# Mutating a minibinder against an ANTAR domain protein

The surface that this minibinder covered was mostly helical, with small and hydrophobic side chains bordered by polar and charged ones. It belonged to the target, an ANTAR domain-containing protein from Streptomyces longwoodensis. All structures and outcomes here came from computation, with no assay behind them.

Target sequence: MCLDWHGPRDTSLAGSRPERTGEASGRAITSRTTVERAIGVLIAVHGVTPTAGLEVLRDAARHTGTTLHAVAEAVIGQASGRAVPEPVRRELDAAAQRHKPGNPPGRPA

Starting binder, 78 residues: MKKIEAKNVKLLEGKDEDGSYYVVVRLKEKKSKLAIVFFLKAPSELKGAKISALKEMIELNPEYKEELEKLLKEVEAQ

The two are predicted to dock like this:
């Protein structure tokens, strides 16, 4: 287990430590939970609001019969380039489309 | 939602449905698509959160340091 076993090196560090209050001055301590990190990914990838991102995770958990934490881990894993079970991946994509503000994520380009 | 883009970096900010605010920094060309996010209560916190997110991204991704520092300088000048 040298130093690099956590998959692509950049994925084990992303989004895990933004709890320093001095920068955000108002409770910005806190994208350290798996759910919060997953919401950040959904915002960045699909353009949803944080509230909509939480609903995406809830919808996917309901449709796949699993927990909120498990779908959040799947989002982070998919964003890290890891394989995600196909039913979970499909439900995440579908839920994200349902909760978008009405336009595709302007990224076909 | 507002965004600032460079060749490899996307910086997003916006207002959530409940009136709170958020900032996201993402590397565009990275295969991982991972992001750093901050959740905030007031718009006065946006500048500091953008600065903090960019600094953390620099620590995590030193190969993008030059581009991230350029963006950091733009944010500091706002």
């Amino acid at each position: 287990m040298c130093l690099d076993w956590h998959g692509p090196r950049d994925t084990s560090l992303a989004g895990s430590r933004p709890e320093r209050t001095g920068e955000a001055s108002g409770r910005a301590i806190t994208s350290r939970t798996t759910v919060e990190r997953a919401i950040g990914v959904l915002i960045a990838v699909h353009g949803v609001t944080p509230t909509a991102g939480l609903e995406v995770l809830r919808d996917a958990a309901r449709h796949t019969g699993t927990t909120l934490h498990a779908v959040a881990e799947a989002v982070i894993g998919q964003a890290s380039g890891r394989a995600v079970p196909e039913p979970v991946r499909r439900e995440l994509d579908a839920a994200a489309q349902r909760h978008k503000p009405g336009n595709p994520p302007g990224r076909p380009a | 939602m507002k965004k600032i883009e460079a060749k490899n970096v996307k910086l997003l900010e916006g207002k959530d449905e409940d009136g709170s605010y958020y900032v996201v920094v993402r590397l565009k060309e990275k295969k991982s698509k991972l992001a750093i996010v901050f959740f905030l209560k007031a718009p006065s916190e946006l500048k500091g959160a953008k600065i903090s997110a960019l600094k953390e991204m620099i620590e995590l991704n030193p190969e993008y340091k030059e581009e991230l520092e350029k963006l950091l300088k733009e944010v500091e000048a706002q």

At the start, the binder's second and third strands and the loop between them lay against the target's Ile43 and Thr49 to Thr51. Its fourth strand reached the target's Glu36, Ile39, Gly40 and Ala79. Each step mutated the best design so far, called the parent, and was compared with it.

## The Thr51 and Ala79 ends of the site

The D16S mutant was predicted to bind far less avidly than the parent. The binder's Asp16, on strand 2, had hydrogen-bonded to the target's Thr49 and Thr51, including the Thr51 backbone, and rested against Pro50 and Thr51. With serine, no reliable pose emerged. A carboxylate can accept several hydrogen bonds at once, which a short hydroxyl side chain probably could not match.

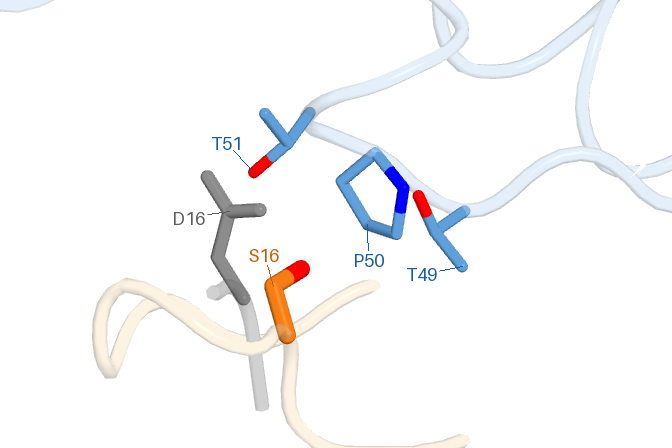
D16S near the target's Thr49, Pro50 and Thr51, with the old side chain gray, the new one orange and target residues blue. Here and below, any dashes link polar atoms that lie close in one sampled model; only those that persist from model to model count as bonds in the text.

Applied together, the loop mutations S32L and K41W were predicted to be neutral for binding. Leucine only grazed the target's Ala79 and Ser80, as serine had, and also brushed Ile76. Neither residue at binder position 41 made steady contact. The pose shifted, trading some contacts for others, and the parent was kept.

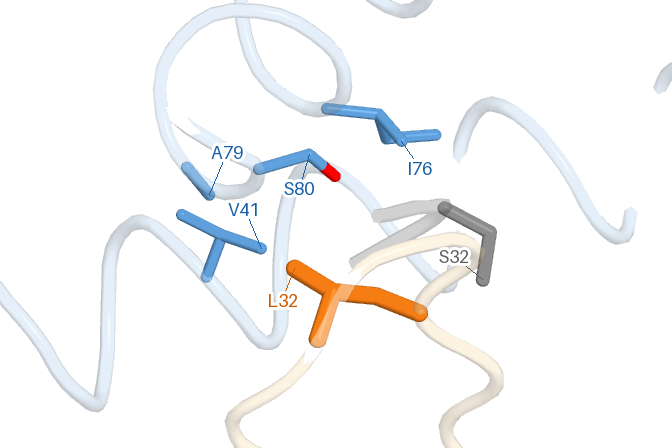
S32L near the target's Val41, Ile76, Ala79 and Ser80, with the old binder overlaid on the new pose.

With L12A, the binder was expected to bind less avidly. Its Leu12, on strand 2, had only brushed the target's Ala44, yet the mutant had no dependable pose. So light a contact hardly explained the loss; leucine may also have supported the binder's own sheet.

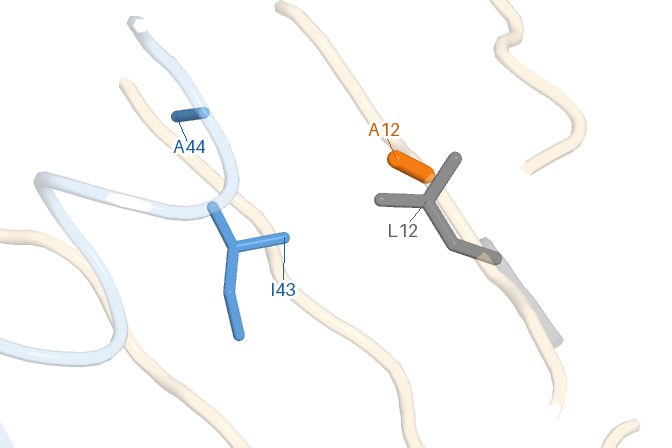
L12A near the target's Ile43 and Ala44.

## The binder's helix and the ends of strand 4

The E45D mutant was predicted to bind much as the parent did. Glu45, in the binder's helix, had grazed the target's Arg27, and the shorter aspartate made no lasting contact. The pose moved, with gains and losses elsewhere, but that marginal contact seemed dispensable. The parent stayed.

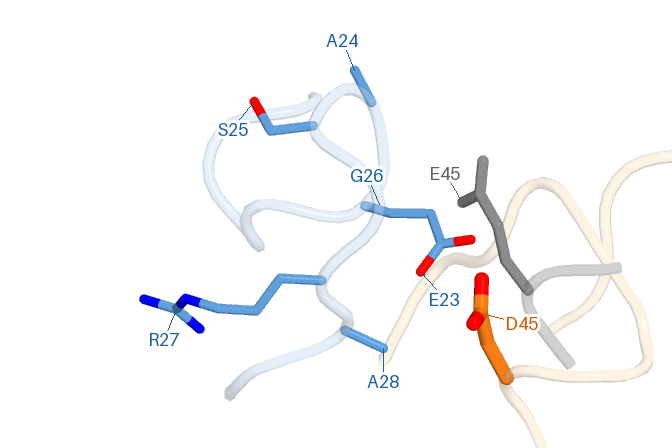
E45D near the target's stretch from Glu23 to Ala28.

L40Q was likewise computed to be neutral and was not kept. Neither leucine nor the polar glutamine at this strand 4 position touched the target consistently. In a shifted pose, the binder's Lys33 lost its backbone hydrogen bond to the target's Ala79, and its Phe39 left the target's Pro50, at no evident cost.

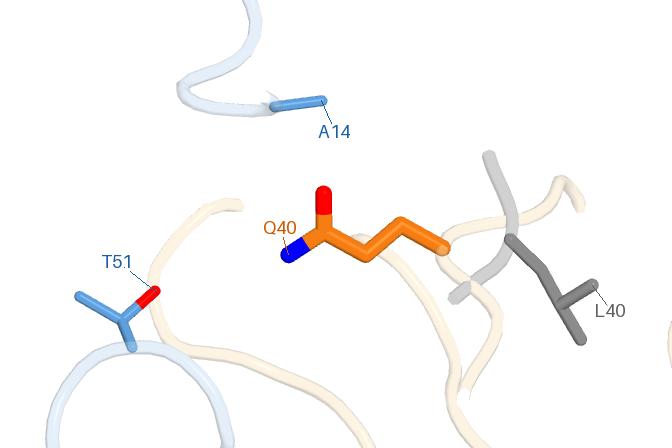
L40Q with the target's Ala14 and Thr51, and the old binder overlaid on the new pose.

With L60E, the binder was expected to bind more avidly, and this mutant became the parent. Position 60, in the binder's helix, had no steady target contact before or after, so the effect was presumably indirect. The pose changed: the binder's Leu12 settled on the target's Ala44, and its Lys31 and Ser32 replaced Lys33 and Leu34 against the target's Ala79.

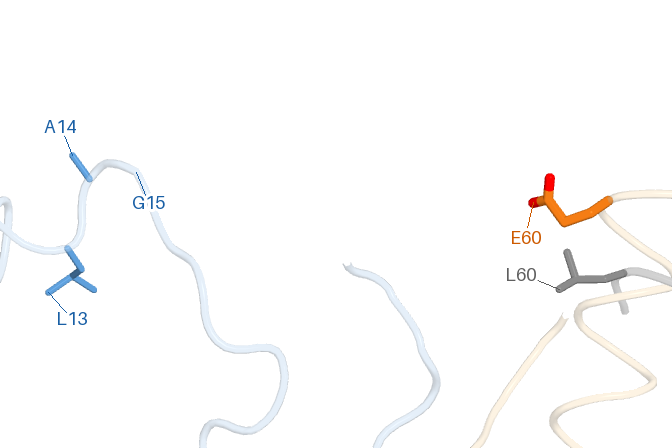
L60E with the target's Leu13, Ala14 and Gly15.

The mutant combining S32D and F39R was predicted to bind more avidly than the parent, and both mutations were carried forward. The binder's Asp32 still lay against the target's Ala79 and Ser80, but exchanged serine's hydrogen bond to Ser80 for one from its own backbone to the target's Arg37. The binder's Phe39 had lost steady contact by this stage, whereas arginine reached the target's Ile29. Both new charges may have suited a region bearing the target's Glu36 and Arg37, though neither mutation was tested alone.

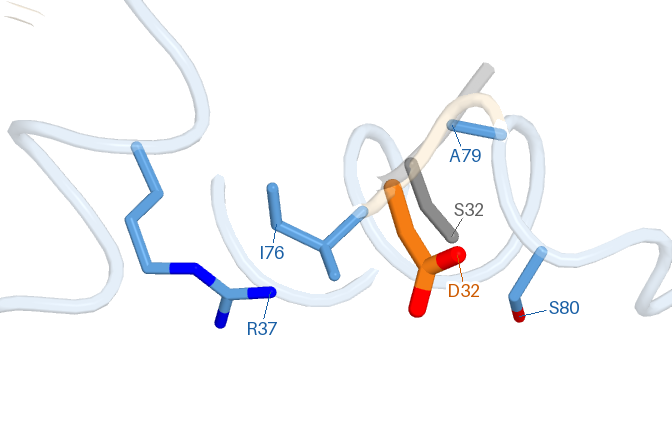
S32D near the target's Arg37, Ile76, Ala79 and Ser80.

## The rim around the target's Ile43 and Gly47

Y22F was predicted to be neutral for binding and was not adopted. On strand 3, phenylalanine lay against the target's Ile43 and Pro50 just as tyrosine had. The ring therefore appeared to do the work on this hydrophobic patch, with little need for the hydroxyl.

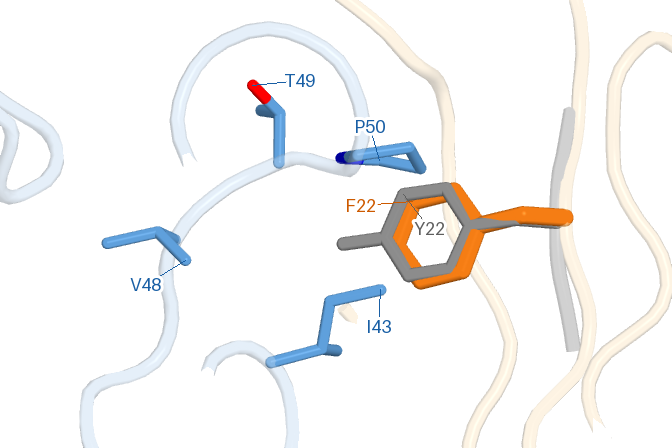
Y22F near the target's Ile43, Val48, Thr49 and Pro50.

With K3R and K30G together, the binder was expected to bind less avidly. Neither position, one on strand 1 and one in a loop, contacted the target steadily in either design. The pose shifted, however, and the binder's Lys31 and Asp32 came off the target's Ala79. That may have accounted for the loss, but it could not be assigned to either mutation.

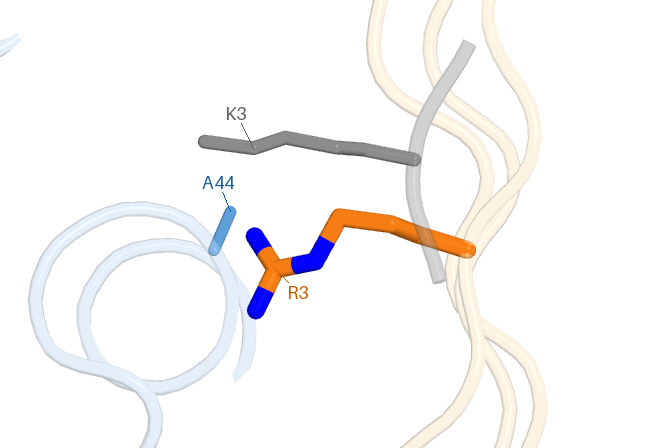
K3R with the target's Ala44.

The M1D mutant was predicted to bind as the parent did, and was set aside. The binder's terminal methionine had skimmed the target's Ile43 and Gly47, while aspartate made no steady contact. Elsewhere, the binder's Ile36 met the target's Gly40. The terminal side chain seemed to contribute little.

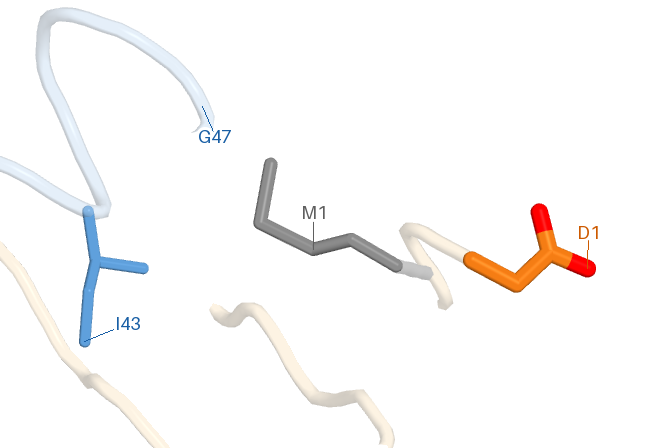
M1D near the target's Ile43 and Gly47.

## Across the target's helical face, from Glu36 to Thr51

Applied together on strand 4, L34M and V37L were predicted to be detrimental. The binder's Leu34 had covered the target's Arg37, Gly40 and Val41, but methionine lay on Ala79 and Ser80 instead. The binder's Val37 had grazed the target's Ala28 to Thr30, whereas leucine sat on Ile39 and Ile43. The strand seemed to have been reseated, and the binder's Asp32 and Phe38 lost the target's Ala79 and Glu36, respectively.

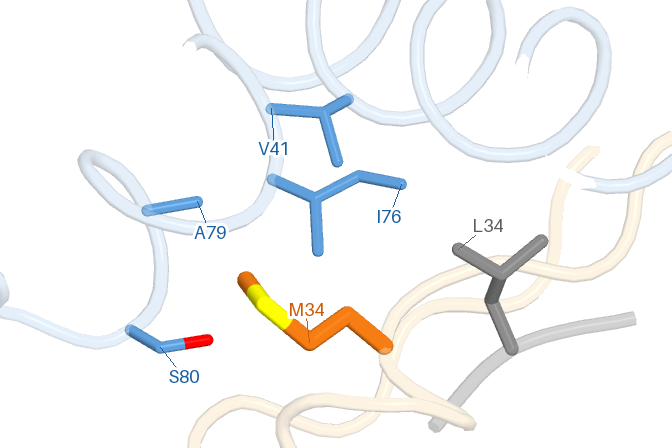
L34M near the target's Val41, Ile76, Ala79 and Ser80, with the old binder overlaid on the new pose.

With D16V, the binder was expected to bind far less avidly. The aspartate's hydrogen bonds to the target's Thr49 and Thr51 were beyond valine's nonpolar side chain, and no trustworthy pose was found. Together with the serine result, this suggested that the site needed the carboxylate's reach and bonding capacity.

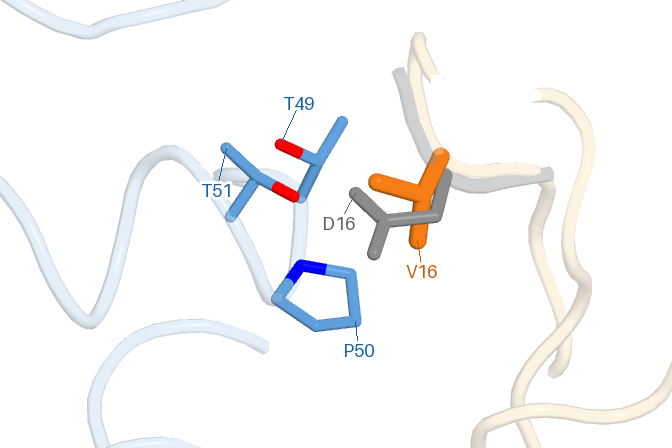
D16V near the target's Thr49, Pro50 and Thr51, with the mutant overlaid on the earlier design's pose.

The mutant carrying L34M alone was predicted to bind less avidly than the parent. Methionine kept leucine's contacts with the target's Gly40 and Val41 but missed Arg37, and the binder's Leu12 left the target's Ala44. Glycine leaves a shallow hollow on a helix, which compact, branched leucine may have filled better than flexible methionine.

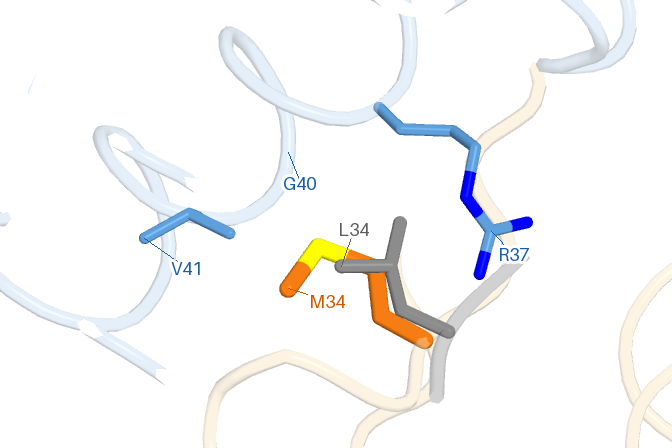
L34M near the target's Arg37, Gly40 and Val41.

L34F combined with R39H was predicted to be highly detrimental. Phenylalanine touched the same target residues as leucine, Arg37, Gly40 and Val41, while histidine lost the arginine's contact with the target's Ile29, and the pose moved. The ring's bulk, the loss of a long cationic side chain, or both could have been responsible.

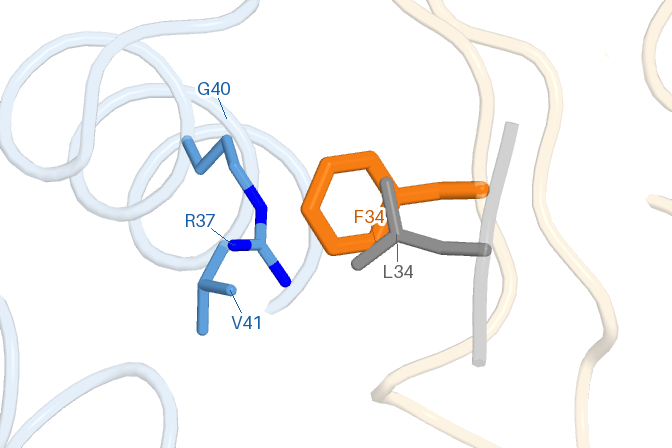
L34F near the target's Arg37, Gly40 and Val41.

With K31G, the binder was expected to bind more avidly, and the mutant became the parent. The binder's Lys31 had rested on the target's Ala79, while glycine only skimmed Ala79 and Val41. The pose adjusted, and the binder's Met1 met the target's Gly47. The contacts did not readily explain the gain; glycine's backbone freedom may have eased the loop leading into strand 4.

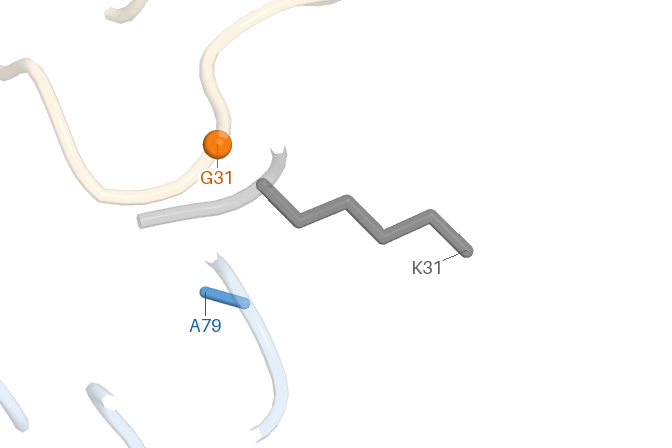
K31G near the target's Ala79.

The mutant with both V37L and L40A was predicted to bind far less avidly than this parent. The binder's Val37 had made no steady contact, but leucine lay on the target's Ile39, Ile43 and Pro50, and its backbone hydrogen-bonded to the target's Arg32. Binder position 40 stayed out of steady contact. In the shifted pose, the binder's Phe38 lost the target's Glu36, Ile39 and Pro50, so leucine appeared to have taken its place.

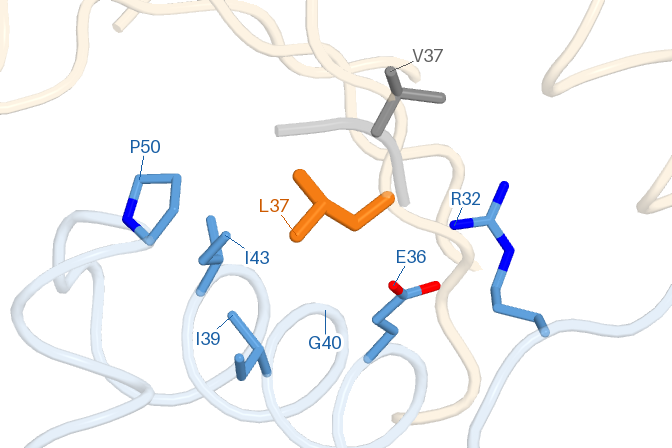
V37L near the target's Arg32, Glu36, Ile39, Gly40, Ile43 and Pro50, with the old binder overlaid on the new pose.

V37L by itself was also computed to be highly detrimental, so the loss did not require L40A. Leucine again reached the target's Ile39, the pose moved, and the binder's Phe38 lost the same partners. The new hydrophobic contact was apparently a poor exchange for the aromatic packing.

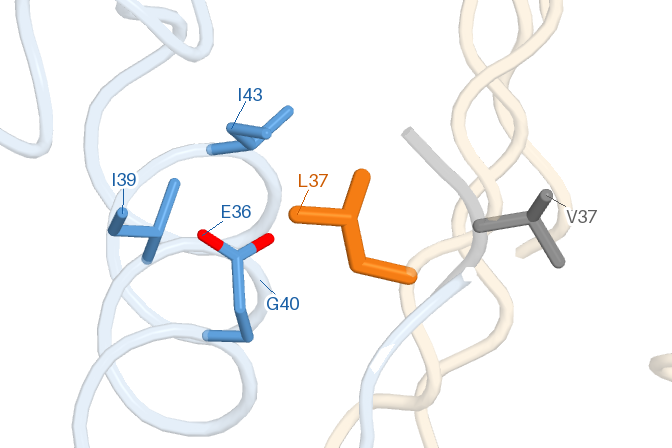
V37L near the target's Glu36, Ile39, Gly40 and Ile43, with the old binder overlaid on the new pose.

With K33L, the binder was expected to bind far less avidly. Its Lys33, on strand 4, had no steady contact in the parent, whereas leucine formed a backbone-to-backbone hydrogen bond with the target's Ala79. The binder's Ala35 and Val37 moved onto the target's Gly40, and its Phe38 again lost the target's Glu36, Ile39 and Pro50. The hydrophobic substitution probably encouraged a less favorable seating of the strand.

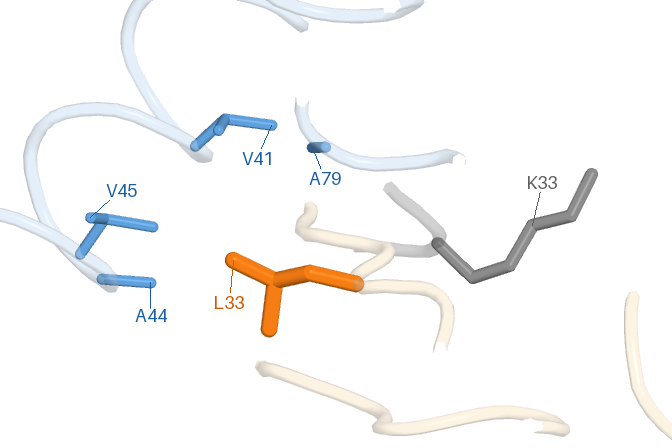
K33L near the target's Val41, Ala44, Val45 and Ala79, with the old binder overlaid on the new pose.

## The interface as a whole

The best design carried K31G, S32D, F39R and L60E. It was predicted to bind far more avidly than the starting binder, with a confidently modelled interface.

Final binder: MKKIEAKNVKLLEGKDEDGSYYVVVRLKEKGDKLAIVFRLKAPSELKGAKISALKEMIEENPEYKEELEKLLKEVEAQ

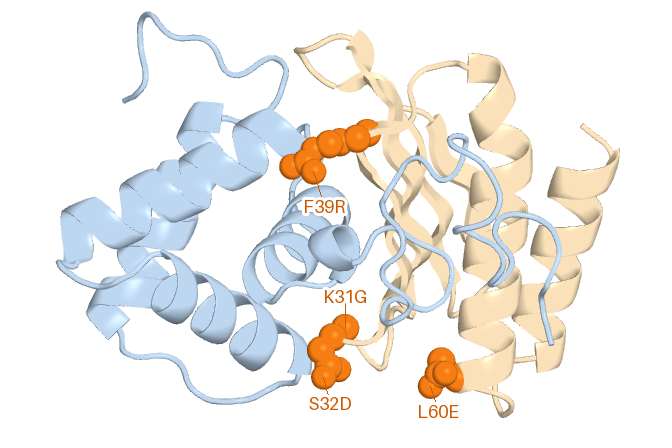
The final complex, with the target pale blue, the binder pale orange and side chains that differ from the start as orange spheres.

The predictions favored a polar anchor beside a hydrophobic center. The anchor was the binder's Asp16, whose carboxylate bonded to the target's Thr51, with the binder's Glu17 bonding to Thr49. The target's Ile39, Ile43 and Pro50 suited aromatic rings, supplied by the binder's Phe38 and by tyrosine or phenylalanine at position 22. Leucine was preferred at binder position 34, over the target's Gly40 and Val41, and at position 12, against its Ala44.

At the edges, the favored design had Gly31 and Asp32 in the loop by the target's Ala79 and Ser80, and Glu60 away from direct contact. Its Arg39 and Glu56 formed salt bridges with the target's Glu36 and Arg32, respectively, although neither bridge was tested in isolation.

The predictions argued against serine or valine at binder position 16, alanine at 12 and methionine at 34. They also disfavored leucine at 33 or 37, where new contacts came at the expense of those made by the binder's Phe38.